Designing a minibinder against anthranilate synthase component II

The surface this binder covers is mostly loops, with a helix along one side and short stretches of strand along another. It offers aromatic rings to lean against, and hydroxyl and backbone groups for hydrogen bonding. It belongs to anthranilate synthase component II, a glutamine amidotransferase from Pseudomonadota.

The target sequence: MIYIIDHHDSFTQNVVHQFQNFDEVVCTNFNEINQNKLKKADIIVFSPGPGAPKDYPISSEIYKKFKGKKKIIGICLGFQQILHCENGKIVEQKKIYHGFQSKIKVTSKNSLFKKNSQFTVGRYHSLKLKEPFAAKNFEITMRCAISNTAMTIENNKEKIFGFQFHPESFLTENGNLLIKKILSA

The starting binder, 64 residues long: NREEFLKFLEGKSKKEVYRIFAEIERELYIQKKRVKDRNSKEYKELQRQMSELFEIFEEYLKRQ

Structure prediction before any mutation:
């Protein structure tokens, strides 16, 4: 069972539909967490949403409670939430993406994805990870081909994965395959 | 209406269908970003339309 934490985002229902292709999904708002179902879940997903990680201390608490105990996936804001909890800094970026495609490239041999593979992904974000960034067992594994902006993080030891882009967007080519790979890990 | 839209899509390649859905998605996102009150009926209707877009796409896939 997959538990999706909704940050009041327009894409959350699309995230729910995408994950429902693979398992039973429970989705609740971050202010209405069902503790019993959250405890039973195998996988926690942090949805996209407005604002920044500091606006969602409840989601930070949940991440810290279940890090290393459950598979954790973060999308857009959720990617930033994971990184924030790992002492990464989330900053404004020069270009704001409101529905643009970017080519991203796998830059790490340690990724679940083959190094040098490329994907076309949809982006809807104004914030990014500030680098340098380092956290135990975490690696930036994909980057924007043009700007080199960090686009994914992976921690395969603790099964924590994050996408700055939107795998649920129609702008993301083969988003279901990306999600399937993470769920199989 | 949904049925007329689904019939419209039947003559399109998958690439064209993805482009059509991506453009609608982008338009809905832009409109939603312009609405200041996230509790307004306007904002909630845009969220509903975004969800509906995905439901229609799944129906399109079932008909393939």
């Amino acid at each position: 069972m997959i538990y999706i934490i909704d940050h009041h985002d327009s894409f959350t229902q699309n995230v729910v539909h995408q994950f429902q292709n693979f398992d039973e999904v429970v989705c609740t708002n971050f202010n209405e967490i069902n503790q019993n179902k959250l405890k039973k879940a195998d996988i926690i997903v942090f949805s996209p949403g407005p604002g920044a990680p500091k606006d969602y201390p409840i989601s930070s608490e949940i991440y810290k409670k279940f890090k290393g105990k459950k598979k954790i996936i973060g999308i857009c804001l959720g990617f930033q939430q994971i990184l924030h909890c790992e002492n990464g800094k989330i900053v404004e970026q020069k270009k704001i993406y409101h529905g643009f495609q970017s080519k991203i490239k796998v830059t790490s041999k340690n990724s679940l994805f083959k190094k040098n593979s490329q994907f076309t992904v949809g982006r809807y974000h104004s914030l990014k990870l500030k680098e340098p960034f380092a956290a135990k067992n975490f690696e930036i594994t994909m980057r924007c081909a043009i700007s080199n902006t960090a686009m994914t993080i992976e921690n395969n030891k603790e099964k924590i994965f994050g996408f700055q882009f939107h795998p649920e967007s129609f702008l993301t080519e083969n988003g279901n395959l990306l999600i399937k790979k993470i769920l199989s890990a | 209406n949904r049925e007329e839209f689904l019939k419209f899509l039947e003559g399109k390649s998958k690439k064209e269908v993805y482009r059509i859905f991506a453009e609608i998605e982008r338009e809905l996102y832009i409109q939603k970003k312009r609405v200041k009150d996230r509790n307004s009926k306007e904002y909630k209707e845009l969220q509903r339309q975004m969800s509906e877009l995905f439901e229609i796409f799944e129906e399109y896939l079932k008909r393939q």

The binder's second helix lies across the target's F11, H98, Y124 and F170. Its third helix runs past the target's S10, Q13 and H17, and the loop between them reaches the target's P50. All structures here are modeled, so every effect on binding is a prediction rather than a measurement. Each mutant is built on, and compared with, the best design so far, which we call the parent sequence.

1. Does the mutant with F21Q, E25D and F57L represent an improvement in binding? No, the prediction is a large regression. In the parent sequence, the binder's F21 and F57 rest against the target's F170, while its E25 hydrogen-bonds to the target's Y124, S169 and F170 backbone. The mutant cannot be placed reliably. A shorter acid may fall short of those partners, and losing the rings may loosen the fit, but we cannot separate these effects.

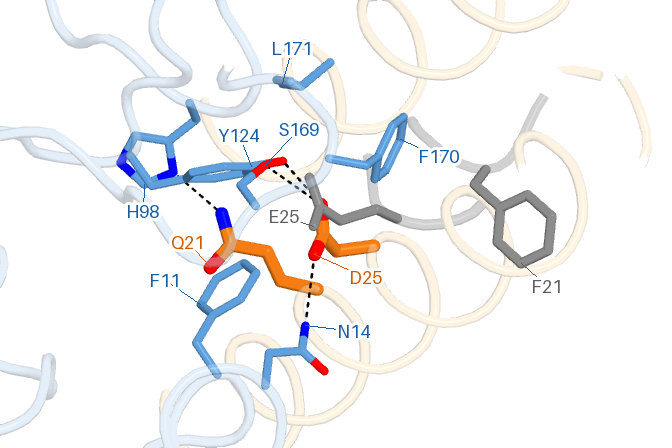
E25D and F21Q near the target's Y124, S169 and F170, with old side chains gray, new ones orange and target residues blue. These views use one predicted model apiece and draw its polar contacts as dashes; the text counts only contacts that most of the models share.

2. What would you expect Y18K to do to the strength of binding, if anything? It is predicted to strengthen it greatly. The tyrosine only grazes the target's F170, whereas the lysine lies against that ring and hydrogen-bonds to the backbone of the target's T172. Lysine probably suits the spot by combining a flexible hydrocarbon stem with a polar tip. Elsewhere, the binder's Y43 gains a hydrogen bond to the target's H8 backbone. Y18K joins the parent sequence.

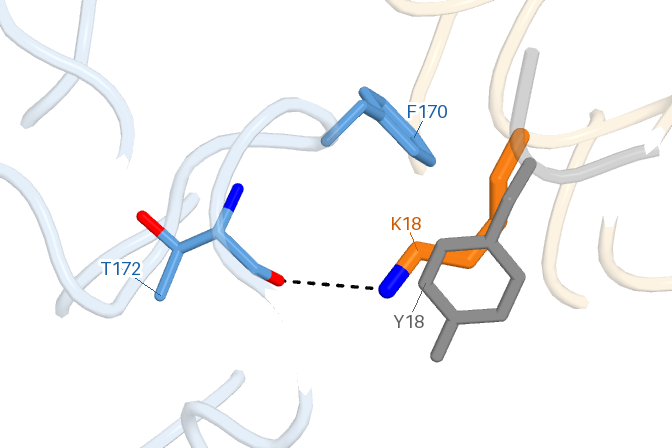
Y18K beside the target's F170 and T172.

3. Is the mutant with F21L and Q47A going to bind worse? No, the model has it binding better. Leucine keeps the phenylalanine's contact with the target's F170, and alanine settles against the target's S10, where glutamine only brushed H8, D9 and S10. Smaller side chains may allow a closer fit, though neither is tested alone, and the binder's K18 loses its backbone hydrogen bond in this model. Both substitutions are kept.

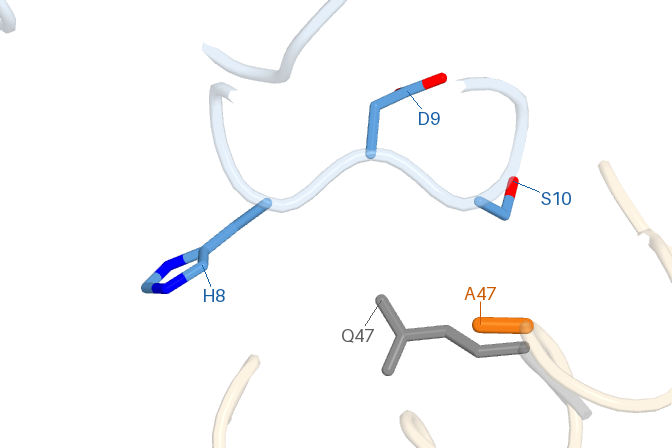
Q47A beside the target's H8, D9 and S10.

4. Do L21M, E25Y and S51M together improve binding? No, predicted binding falls sharply, and no dependable complex emerges. In the parent sequence, L21 touches the target's F170 and S51 just reaches the target's helix. E25Y is a natural suspect, since a bulky ring could hardly reproduce the carboxylate's hydrogen bonds, but either methionine may contribute.

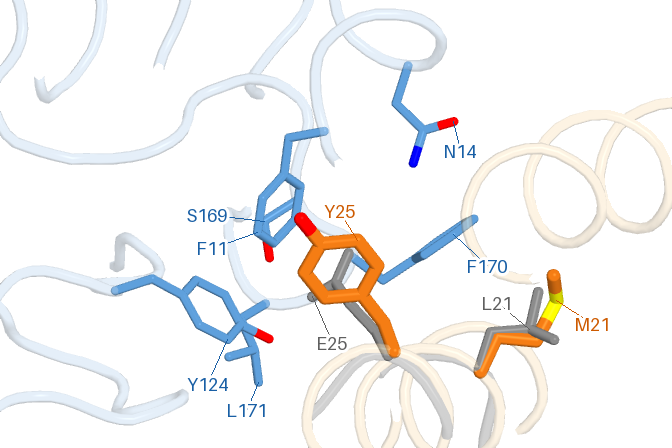
E25Y and L21M laid onto the parent sequence's pose, near the target's F11, Y124, S169 and F170.

5. What would you expect from R26S, R38H and N39D? The prediction is weaker binding. The binder's R26 hydrogen-bonds to the backbone of the target's H98 and G99, which serine scarcely reaches. Histidine at 38 keeps the contacts with the target's H8 and P50, and position 39 only skims H8 either way. The lost hydrogen bonds offer a likely, though unproven, explanation. The parent sequence stands.

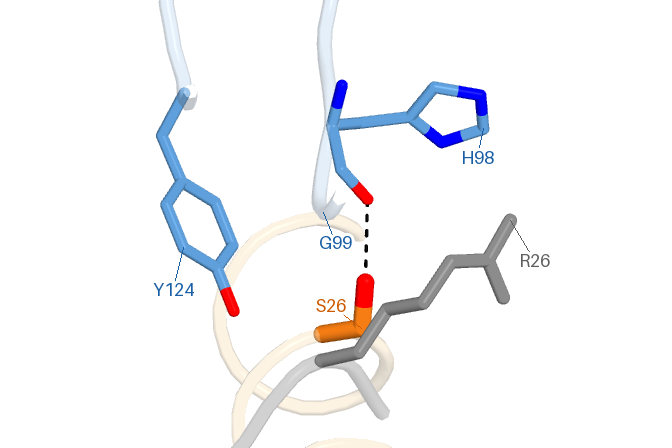
R26S near the target's H98, G99 and Y124.

6. Is L21P going to bind the target worse? Yes, far worse by prediction. Proline still touches the target's F170, but the binder's K18 loses that ring and its M50 loses the target's S10. Meanwhile the binder's F54 and E55 pick up the target's N14 and H17, respectively. Proline lacks the backbone NH that a helix needs, so it probably distorts the second helix and shifts the interface.

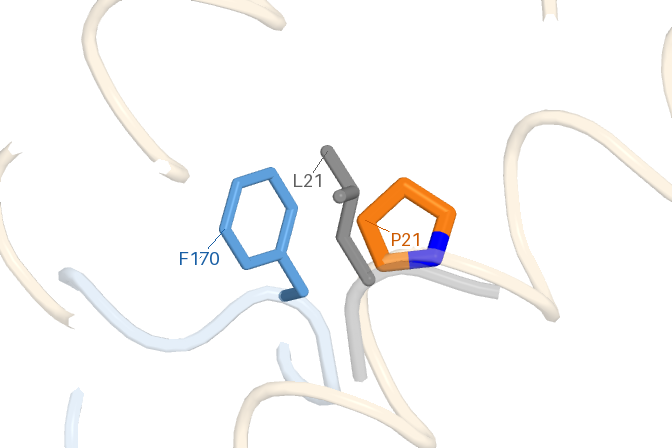
L21P beside the target's F170.

7. Does combining I30L, R38L and F54Y represent an improvement? Yes, a predicted improvement. Leucine at 30 reaches the target's H98, where isoleucine had no consistent partner. Leucine at 38 keeps the target's H8 but gives up P50, and tyrosine at 54 meets the target's H17 as phenylalanine did. The binder's S51 also gains contact with the target's Q13. The added contacts may explain the gain, though no substitution can claim it alone. All three carry forward.

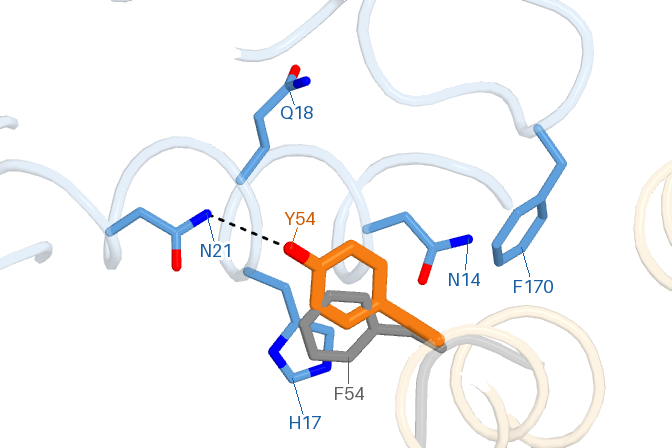
F54Y among the target's N14, H17, N21 and F170.

8. What should E25Y, Y29M and L53M do to binding? They are predicted to weaken it severely, leaving the binder without a credible placement. The parent sequence sets both E25 and Y29 against the target's F11 and Y124, with Y29 also touching H98, and sets L53 against the target's F170. Removing the carboxylate and its neighboring ring together plausibly dismantles the center of the interface.

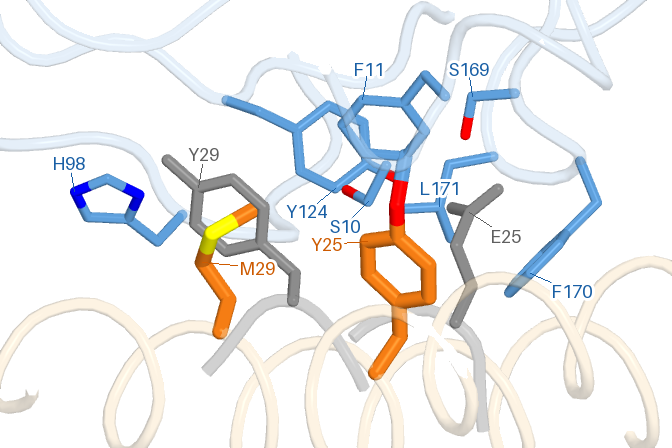
E25Y and Y29M near the target's F11, H98, Y124 and S169.

9. Is the mutant with L38R, N39Y and Y43F going to bind worse? No, it is predicted to bind about equally. Arginine at 38 regains the target's P50 and forms hydrogen bonds with the target's H7, H8 and Y56, while tyrosine at 39 leans on H8. Phenylalanine at 43, having no hydroxyl, forfeits hydrogen bonds to the backbone of the target's H8 and S10. Gains and losses may cancel, and the parent sequence is unchanged.

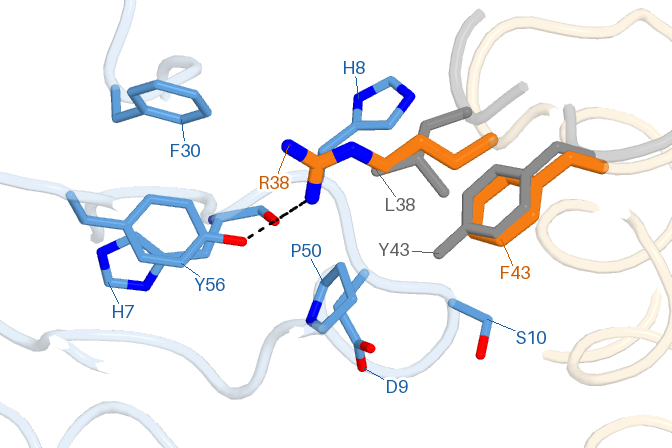
L38R and Y43F near the target's H7, H8, S10, P50 and Y56.

10. Does L38E represent an improvement? No, it is a regression in the model. Glutamate keeps leucine's contact with the target's H8 and adds P50, so the contacts do not explain the loss. One possibility is repulsion from the target's nearby D9, a cost that neither leucine nor arginine would pay.

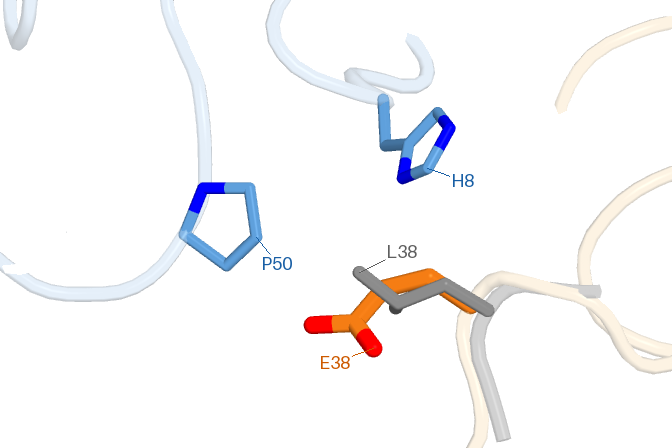
L38E beside the target's H8 and P50.

11. What would you expect R19A, K32S and L38R to do? They are predicted to strengthen binding. Serine at 32 gives up lysine's salt bridge to the target's D9, but arginine at 38 takes over that partner, hydrogen-bonds to the target's H8 backbone and touches P50. Position 19 has no lasting target contact before or after. The binder's Y43 shifts its nonpolar contact from the target's H8 to S10, and its A47 loses S10. Arginine may be the better-placed partner for D9, though the credit belongs to the set. All three enter the parent sequence.

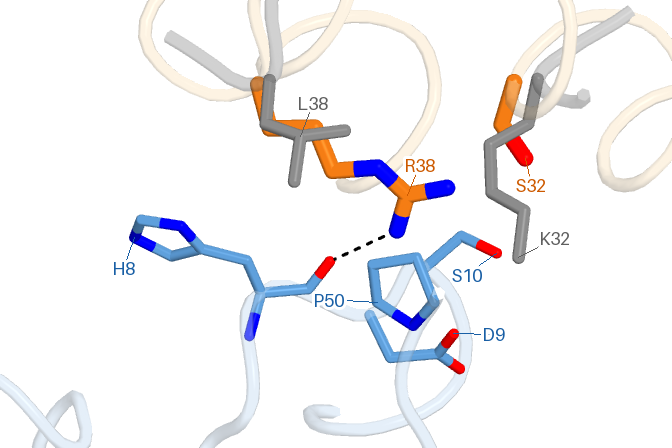
L38R and K32S near the target's H8, D9, S10 and P50.

12. Is the mutant with L21W, Y29L and Y54D going to bind worse? Yes, much worse in the prediction, and its position on the target is uncertain. Tryptophan may crowd the space that L21 fills beside the target's F170. The other substitutions remove the rings that meet the target's F11, H98 and Y124 on one side and H17 on the other. Any of these could be responsible.

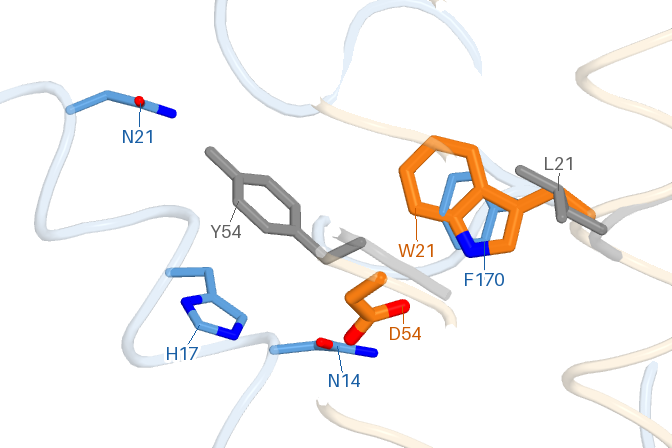
Y54D and L21W laid onto the parent sequence's pose, near the target's N14, H17, N21 and F170.

13. Does Y43F on its own improve binding? No, it brings a large predicted regression, with no trustworthy model of the complex. Only a hydroxyl is removed, which points to the tyrosine's hydrogen bonds with the backbone of the target's H8 and S10. Mutant 9 tolerated this substitution, but it also carried Y39 and K32, and its arginine at 38 was a gain over its parent sequence. That different setting may have masked the cost.

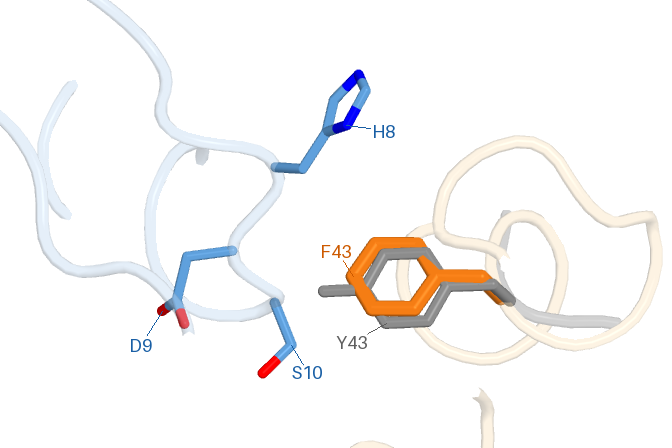
Y43F laid onto the parent sequence's pose, beside the target's H8, D9 and S10.

14. What would S51A, Y54W and F57E do to the strength of binding? The model has them weakening it greatly and finds no convincing arrangement. In the parent sequence, S51 hydrogen-bonds to the target's H17, Y54 lies against the same residue, and F57 meets the target's F170. Losing the hydroxyl, enlarging the ring or putting a charge beside F170 could each do harm.

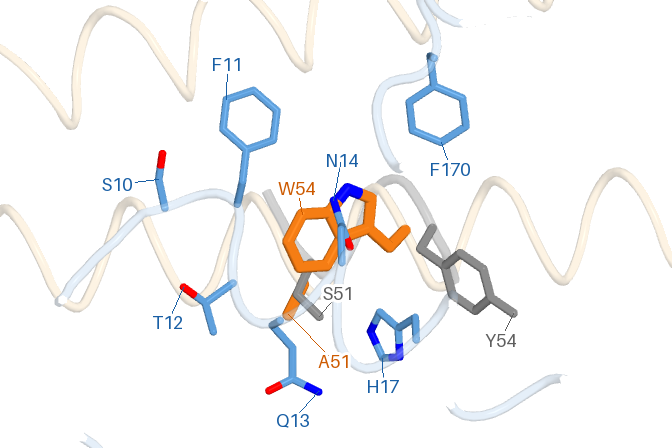
Y54W and S51A laid onto the parent sequence's pose, near the target's Q13, N14 and H17.

15. Is the mutant with K18F, E25F and R38S going to bind worse? Yes, the computed loss is large, and the binder cannot be docked with any certainty. Phenylalanine side chains cannot supply K18's hydrogen bond to the target's T172 or E25's bonds to the target's Y124, S169 and F170. Serine cannot replace R38's salt bridge to the target's D9. Polar links across the interface are removed at once, so the blame cannot be divided.

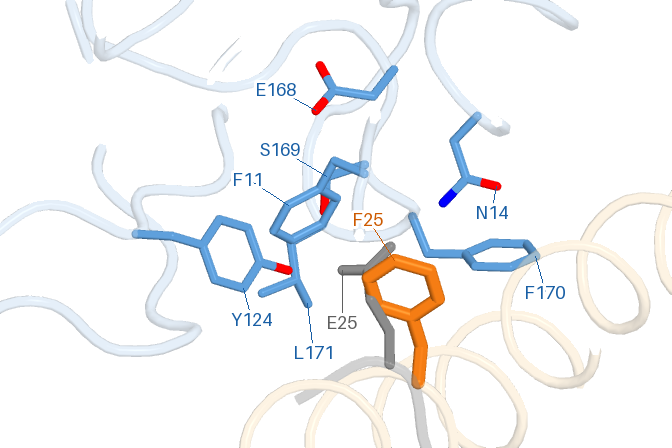
E25F among the target's F11, Y124, S169 and F170.

16. Do E25V, Y29I and N39L represent an improvement? No, predicted binding drops steeply, and the binder's placement is unresolved. Valine and isoleucine are short, branched and nonpolar, so they probably replace neither E25's hydrogen bonds nor Y29's broad contact with the target's F11, H98 and Y124. N39 hardly meets the target's H8, making it a less likely cause.

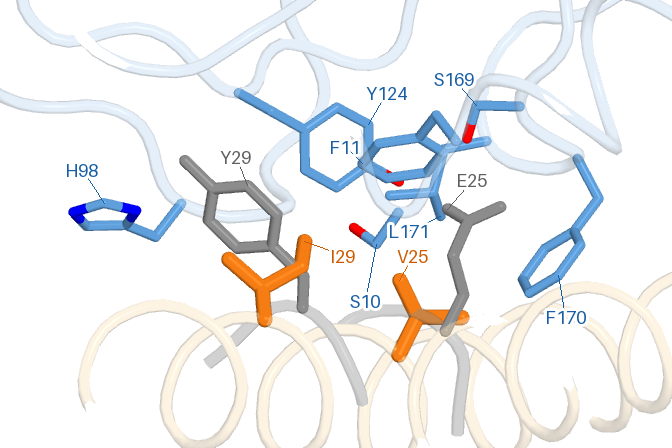
E25V and Y29I near the target's F11, H98, Y124 and S169.

The best design overall is mutant 11, which has a confidently modeled interface and is predicted to bind far better than the starting binder. It carries Y18K, R19A, F21L, I30L, K32S, Q47A and F54Y, with arginine restored at 38.

Its sequence: NREEFLKFLEGKSKKEVKAILAEIERELYLQSKRVKDRNSKEYKELARQMSELYEIFEEYLKRQ

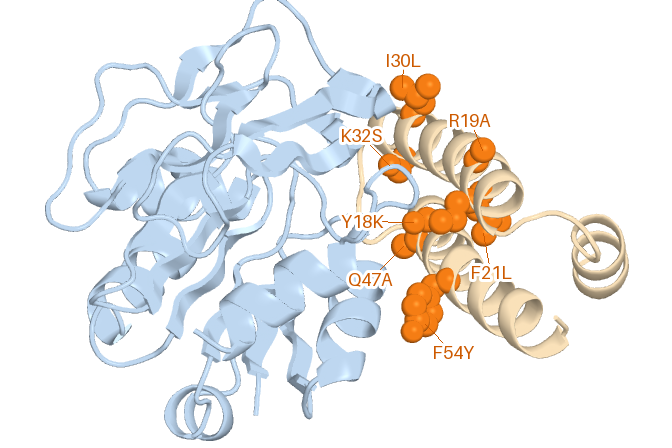
The whole final complex, with the target pale blue, the binder pale orange and side chains that differ from the start as orange spheres.

So what does this target want from a binder? At the center, the predictions favor glutamate at binder position 25, bonded to the target's Y124, S169 and F170 backbone, with tyrosine at 29 beside it. Every mutant replacing either fares far worse, although each carries other substitutions too. Around the target's F170, they favor the binder's nonpolar L21, A22, L53 and F57, along with lysine at 18, which also reaches the backbone of the target's T172.

Toward the edges, the favored binder has R26 and L30 against the target's H98, and S51 and Y54 against the target's H17. At the target's loop from H8 to S10, it has a tyrosine hydroxyl at 43 to bond with the backbone and an arginine at 38 to pair with D9, though leucine at 38 also appears in an improved mutant.

The clearest things to avoid, each predicted to weaken binding on its own, are proline at 21, glutamate at 38 and phenylalanine at 43 without compensating changes.